Mutating a nanobody against a bacterial KR domain-containing protein

The target is a KR domain-containing protein from bacteria: MKLKRRVAIVTGGASGIGAATVRRFVAEGATVVLTDLSERGELLAHELAGAGYAVRSSRVDVTRKHEVRELVAAVVLEFDRLDIMVANAGIAQQAVPVESLTSEAWR

The starting nanobody, numbered sequentially along its chain rather than by an antibody scheme: QVQLVESGGGLVQPGRSLRLSCAASGYTVGIGRVAWYRQAPGKQRELVASISARGNINYADSVKGRFTISRDNGKNTVYLQMNSLKPEDTAVYYCNVGAGEYWGQGTQVTVSS

Folding the sequences together gives this model.
């Protein structure tokens, strides 16, 4: 498994590309926290957790830097690391610069 | 939906023991940090014990040597064994996963002579 013990956040993780990313990451052994404002995120997380993968959802408005920072801090507290951040909230939903998120997450 | 259900609280005399349980559904307790917090009347909620994702265990100074946190991944349950209970341990005890995102409704522990 290429991502064993890696921890990832996938924003927009209930959408087509985001959902495919979530599915690929958990299949490669990652723990994934997906975000989506819709109930589809909770449904995907429930499906994958029922299949034995390490996954949960969180409803975070990724256009708000404060909420993203809080999510990153919570993920690090919850899993002791954050290795990967995928900014995939869809065109209309994505407003947070990946650079500002990754610089805090990688310290 | 994530649900956490605490049980095992009650009224006991000082020096006695209680074991709290937190049964989880919708969240796998083995994947990340799990914790017990407590809140006494008029006080802020405080961390009692935690197990990190790597398995490191931390206790509040006031409970070290008396309380033991554990988890059973097969039952998807977190435990808090509380020995040598003192009146100061009187509080509502809460199970927490998801680093503060998911909380149970709490179980009351009352230690009174």
């Amino acid at each position: 498994m290429k991502l064993k013990r890696r921890v990832a956040i996938v924003t927009g993780g209930a959408s087509g590309i985001g959902a495919a990313t979530v599915r690929r990451f958990v299949a490669e052994g990652a723990t994934v926290v997906l975000t989506d404002l819709s109930e589809r995120g909770e449904l995907l997380a429930h499906e994958l957790a029922g299949a034995g993968y390490a996954v949960r959802s969180s409803r975070v408005d990724v256009t708000r830097k404060h909420e993203v920072r809080e999510l990153v801090a919570a993920v690090v507290l919850e899993f002791d690391r954050l290795d990967i951040m995928v900014a995939n909230a869809g065109i209309a939903q994505q407003a947070v610069p990946v650079e500002s998120l990754t610089s805090e997450a990688w310290r | 939906q994530v649900q956490l259900v605490e049980s095992g609280g009650g009224l006991v005399q000082p020096g006695r023991s209680l074991r709290l349980s937190c049964a989880a559904s919708g969240y796998t307790v083995g994947i990340g940090r799990v914790a017990w917090y407590r809140q006494a009347p008029g006080k802020q909620r405080e961390l009692v014990a935690s197990i990190s994702a790597r398995g490191n265990i931390n206790y509040a100074d006031s409970v070290k040597g008396r309380f033991t946190i554990s988890r059973d991944n097969g039952k998807n349950t977190v435990y808090l064994q509380m020995n040598s209970l003192k009146p100061e341990d009187t509080a509502v005890y809460y199970c927490n996963v998801g680093a503060g995102e998911y909380w149970g409704q709490g179980t009351q522990v009352t230690v009174s002579s």

All structures and outcomes here are computed predictions, and none has been tested in the laboratory.

1. What happens when the starting nanobody receives V34M in CDR1 and G98A/A99G in CDR3? The design comes out ahead in the prediction and becomes the template, the best design so far, on which the next mutations are made. In effect, a methyl group moves one step along CDR3. Binder G98 only brushes target R56 and E78, whereas A98 rests against target L77, a natural partner for a small nonpolar group. Binder A99 packs against target A74, L77 and E78, while G99 merely grazes A74 and L77. Neither residue at position 34 has a lasting contact with the target.

Other binder residues adjust. R33 trades its packing on target L77 for a hydrogen bond to that residue's backbone and gains a salt bridge with target D80. V97 settles against target E78, while A53 loses its packing on target F79 and its backbone hydrogen bond to D80. Since the mutations arrive together, none can take the credit alone.

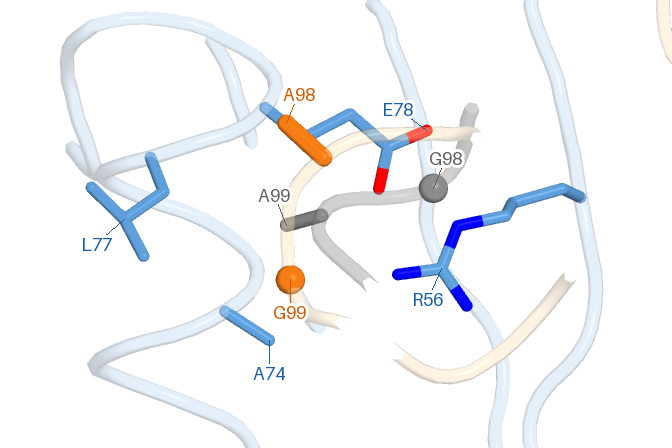
G98A and A99G beside target R56, A74, L77 and E78, with old side chains in gray, new ones in orange and target residues in blue. Only one of the repeated predictions is pictured each time, with dashes for its possible hydrogen bonds; a bond that most other predictions lack is treated as absent in the text.

2. How does the template respond to Y27F in CDR1 with R54P in CDR2? The predicted loss is large, and the template stays. Binder Y27 lies against target R56 and E78 and hydrogen-bonds to E78, while binder R54 sits near the like charge of target R5. The variant cannot be placed reliably on the target, so its contacts are unknown. Phenylalanine lacks the hydroxyl that tyrosine can offer a carboxylate, and proline, though it removes a positive charge, restricts the loop's backbone. Either could be responsible.

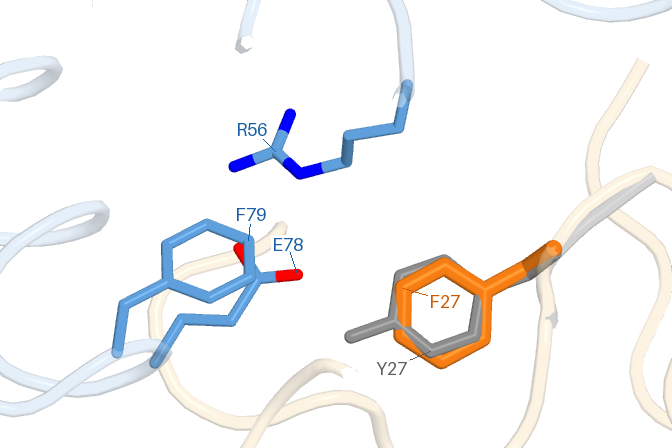
Y27F near target R56, E78 and F79, with the variant overlaid on the template's pose.

3. What about I31L in CDR1 together with E101H in CDR3? This pair is predicted to strengthen binding and is carried forward. Binder I31 packs against target A54 and F79, and L31 keeps that packing while also reaching target R56. Leucine is just as greasy as isoleucine but branches farther from the backbone, which may suit this patch better. Position 101 has no persistent target contact before or after. The visible change is therefore at 31, although removing the charge at 101 may also contribute.

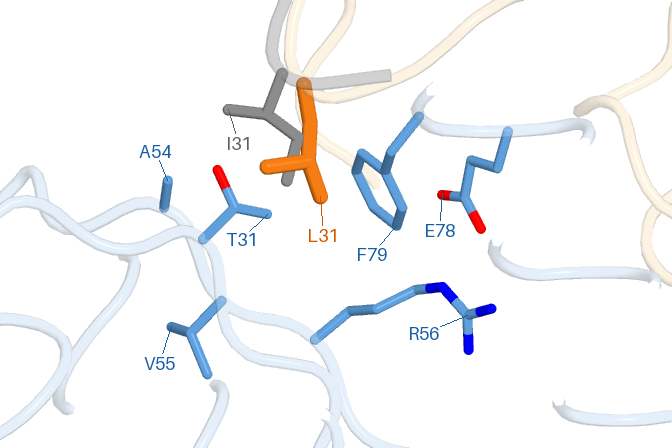
I31L among target T31, A54, V55, R56, E78 and F79.

4. Suppose the template takes Y27E, plus V97R in CDR3: how does it fare? The calculation strongly disfavors the pair, and both mutations are dropped. In the template, binder Y27 and V97 each lean on target E78, and the variant has no dependable pose. Glutamate at 27 might pair with target R56, but it would also face the negative E78 and give up the aromatic ring. Arginine at 97 complements E78 in charge, yet is much longer than valine and may not fit.

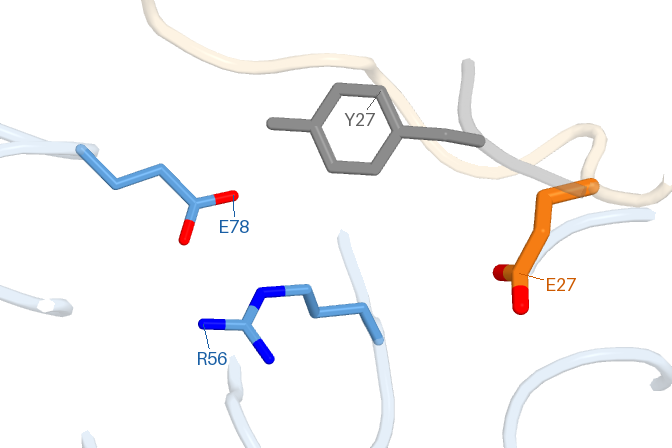
Y27E next to target R56 and E78, with the variant laid over the template's pose.

5. Does A53G, alone in CDR2, make a difference? It brings a predicted gain and joins the template. Binder A53 has had no steady contact with the target since design 1, and G53 has none either, so the contacts do not explain the result. Glycine may let the loop adopt a more comfortable backbone shape, but that is conjecture.

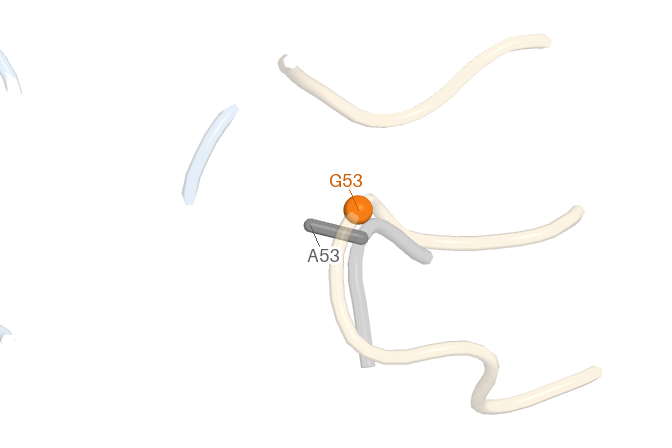
A53G, with no target residue close enough to be drawn.

6. What does Y27L do by itself? It is predicted to weaken binding sharply, so the template keeps its tyrosine. No trustworthy pose emerges, and this time the effect belongs to position 27 alone. Leucine is hydrophobic, but it has neither a flat ring to lay against target R56 and E78 nor a hydroxyl to bond with E78. Nonpolar bulk is apparently not enough here.

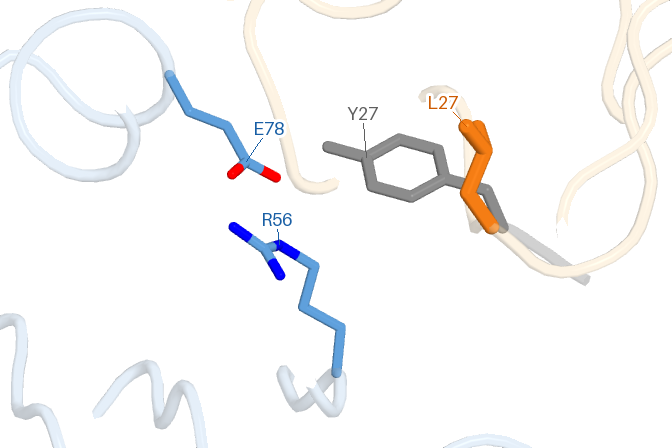
Y27L beside target R56 and E78, with the variant superimposed on the template's pose.

7. And if the only mutation is L31D? The design falls far behind in the prediction and is set aside. Binder L31 covers target A54, R56 and F79, whereas the aspartate variant finds no convincing placement. The nearby arginine might seem to invite an acid, but alanine and phenylalanine offer a charged group little in return for the water it must shed. The patch probably needs a nonpolar partner.

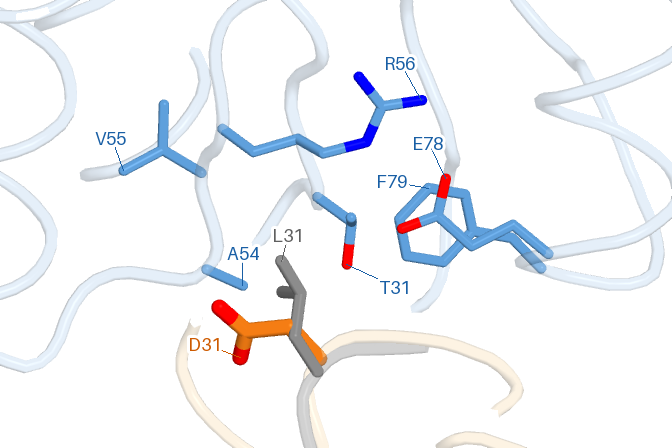
L31D near target T31, A54, V55, R56, E78 and F79, with the variant placed in the template's pose.

8. Where does L31I/R33I/V97R, spanning CDR1 and CDR3, leave the design? The combination is predicted to be very harmful, and the template is unchanged. The variant's pose is too uncertain to read. In the template, binder R33 packs on target E78, shares a backbone-to-backbone hydrogen bond with it, bonds to the backbone of target L77 and forms a salt bridge with target D80. Isoleucine cannot supply those polar side-chain interactions. However, L31I restores a residue that earlier did not reach target R56, and V97R may crowd E78, so the blame cannot be assigned.

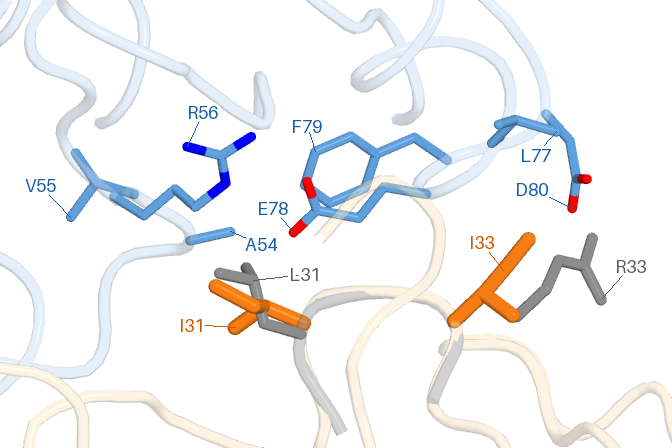
R33I and L31I along target A54, V55, R56 and L77 to D80, with the variant overlaid on the template's pose.

9. How does a different aromatic residue, Y27W, compare? The result is a large predicted loss, and Y27 remains. The tyrosine's contacts with target R56 and E78 give way to no well-defined pose. Tryptophan has both a ring system and a hydrogen-bond donor, but it is bulkier and holds that donor in a different place. Taken with design 6, this suggests that the site depends on tyrosine's particular geometry.

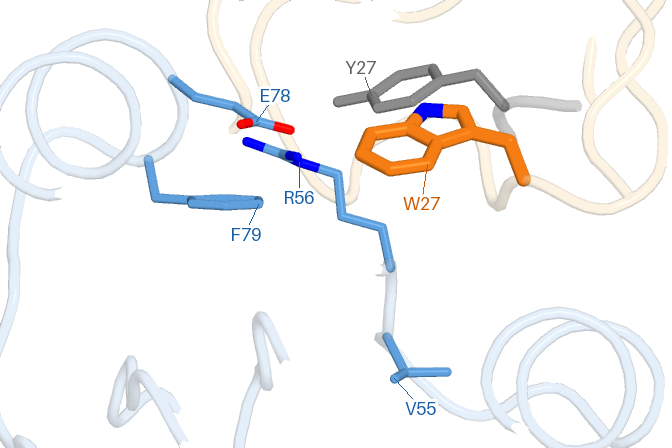
Y27W with target V55, R56, E78 and F79.

10. What follows from pairing L31N with V97I? Binding is predicted to weaken greatly, and neither mutation is kept. The template has binder L31 on target A54, R56 and F79 and binder V97 on target E78, but the variant cannot be positioned with confidence. Asparagine is close to leucine in shape yet polar, so the result echoes L31D without the charge. The extra carbon of I97 could also matter, and this design cannot separate the two.

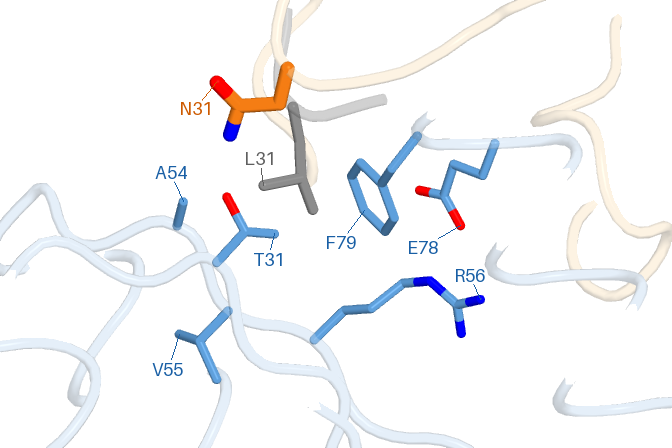
L31N amid target T31, A54, V55, R56, E78 and F79.

11. What if three neighbors in CDR3 change at once, as V97L/A98K/G99S? The prediction puts this design far behind, so the template stands. Binder S99 does more than G99, packing on target A74 and E78 and hydrogen-bonding to E78. But L97 only skims E78 where V97 packs firmly, and K98 only skims target L77 where A98 rests on it. The pose shifts, and binder R33 loses its hydrogen bond to the L77 backbone. The larger side chains may together push the loop out of place, at a cost that a new hydrogen bond does not repay.

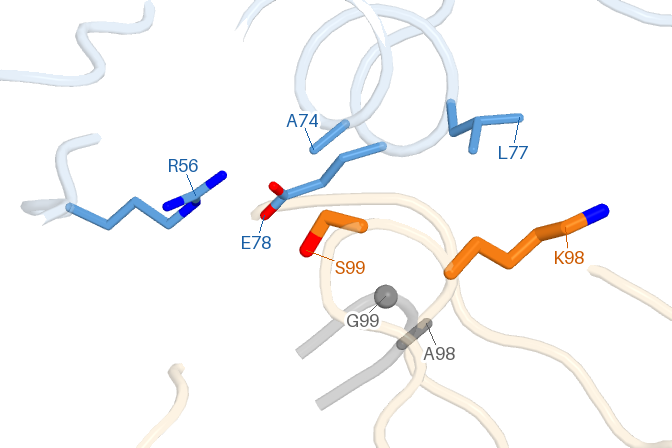
G99S and A98K facing target R56, A74, L77 and E78.

12. How does A98E fare on its own? It is disfavored by the calculation, though less severely, and is not adopted. Binder E98 packs against target L77 just as A98 does, and binder Q1 even gains a hydrogen bond to target E42. The contacts thus give no clear reason for the loss. One possibility is that a long, charged side chain sits poorly against a leucine, especially with the acidic target E78 next door.

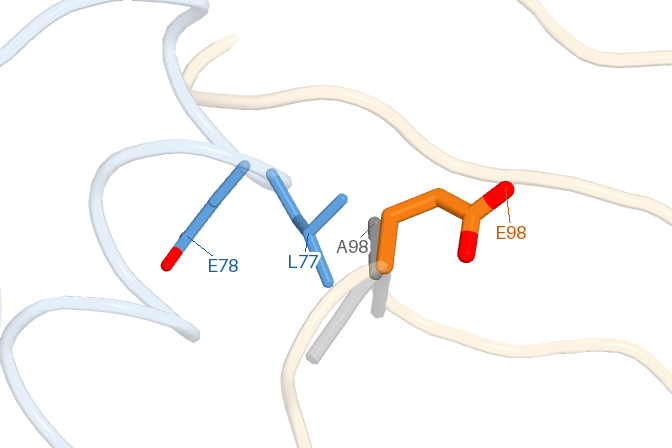
A98E alongside target L77 and E78.

13. What is the effect of R33K in CDR1 combined with S52G in CDR2? The pair is predicted to be helpful, and this design becomes the template. Binder K33 retains arginine's backbone hydrogen bond and packing with target E78 and its salt bridge with target D80, but not the hydrogen bond to the backbone of target L77. Binder S52 is only in slight contact with D80, and G52 has no steady contact. Nothing new forms to explain the gain, and neither mutation is tested alone. Still, a positive charge at 33 is preserved, while the bond to L77 appears dispensable.

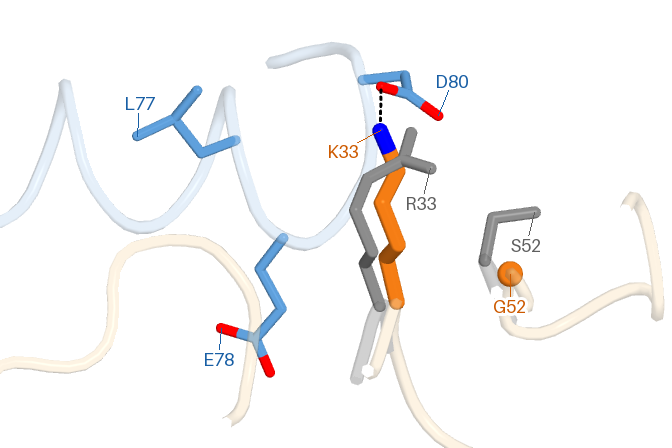
R33K and S52G near target L77, E78 and D80.

14. What does the new template make of L31H? A steep predicted loss follows, and leucine stays. Its packing on target A54, R56 and F79 is replaced by no credible pose. Histidine could in principle stack on F79, but it is polar and rigid. As with aspartate and asparagine, a polar group seems ill suited to this largely nonpolar patch.

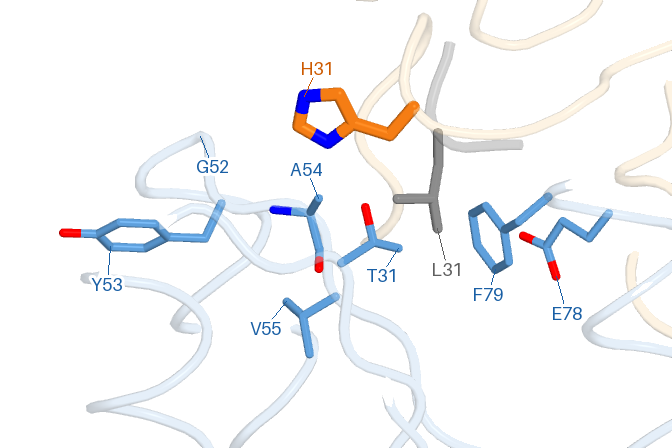
L31H surrounded by target T31, G52, Y53, A54, V55, E78 and F79.

15. What happens when two positions return to their starting residues, through L31I/A98G? The design is strongly disfavored in the prediction and goes no further. Binder I31 holds on to target A54 and F79 but no longer reaches R56. Binder G98 lacks alanine's packing on target L77 and just brushes A74 and E78. The pose moves, and binder K33 loses its salt bridge with target D80. Small losses of packing in separate loops may be enough to unseat the nanobody, though their shares are unknown.

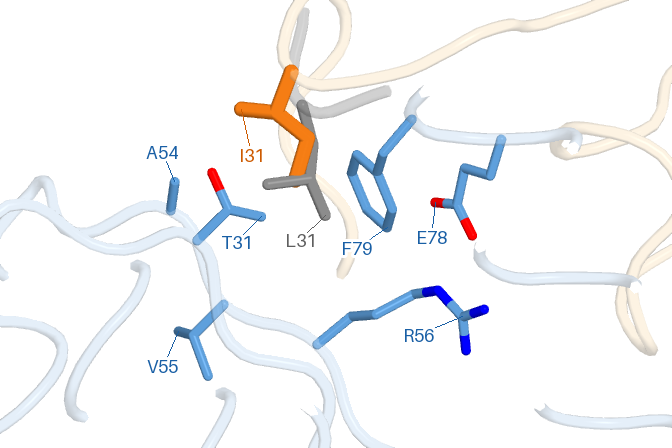
L31I against target T31, A54, V55, R56, E78 and F79.

16. How does the same pair behave with arginine at 33, as L31I/K33R/A98G? It too is predicted to weaken binding greatly, leaving the template in place. Binder R33 matches K33, with the backbone hydrogen bond and packing at target E78 and the salt bridge to target D80. Yet I31 again misses target R56, and G98 only grazes target A74, L77 and E78. Because the salt bridge survives here, the likelier problem in both designs is the poorer packing at 31, 98 or both.

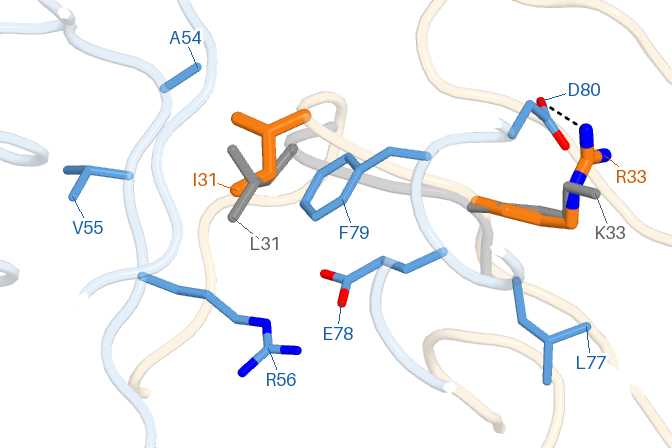
L31I and K33R beside target A54, V55, R56 and L77 to D80.

The best design overall is design 13, which carries I31L/R33K/V34M/S52G/A53G/G98A/A99G/E101H. It has a confidently modelled interface and is predicted to bind far better than the starting nanobody.

Its sequence is: QVQLVESGGGLVQPGRSLRLSCAASGYTVGLGKMAWYRQAPGKQRELVASIGGRGNINYADSVKGRFTISRDNGKNTVYLQMNSLKPEDTAVYYCNVAGGHYWGQGTQVTVSS

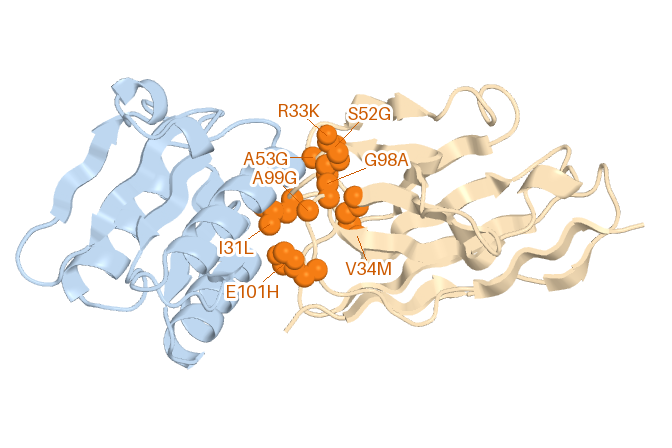
The whole final complex, with the target in pale blue, the binder in pale orange and the side chains that differ from the start as orange spheres.

The predictions favor a binder that surrounds target E78, at the end of a helix, while covering L77 and F79 and the nearby A54 and R56. In CDR1, they favor tyrosine at 27 to pack on R56 and E78 and hydrogen-bond to E78, and leucine at 31 to span A54, R56 and F79. Position 33 is best served by a positive side chain that reaches target D80 while its backbone bonds to E78, with lysine in the best design. In CDR3, they favor compact nonpolar residues: valine at 97 against E78 and alanine at 98 against L77. Glycine at 53 helps in the calculation without touching the target, while M34, G52, G99 and H101 are supported only as parts of combinations.

The predictions argue against replacing Y27, even with another aromatic residue, against polar or charged groups at 31, and against glutamate at 98. Every design that enlarges V97 or returns A98 to glycine also falls behind, though always alongside other mutations. Above all, the modelled site seems to reward close fit, and an added hydrogen bond does not make up for losing it.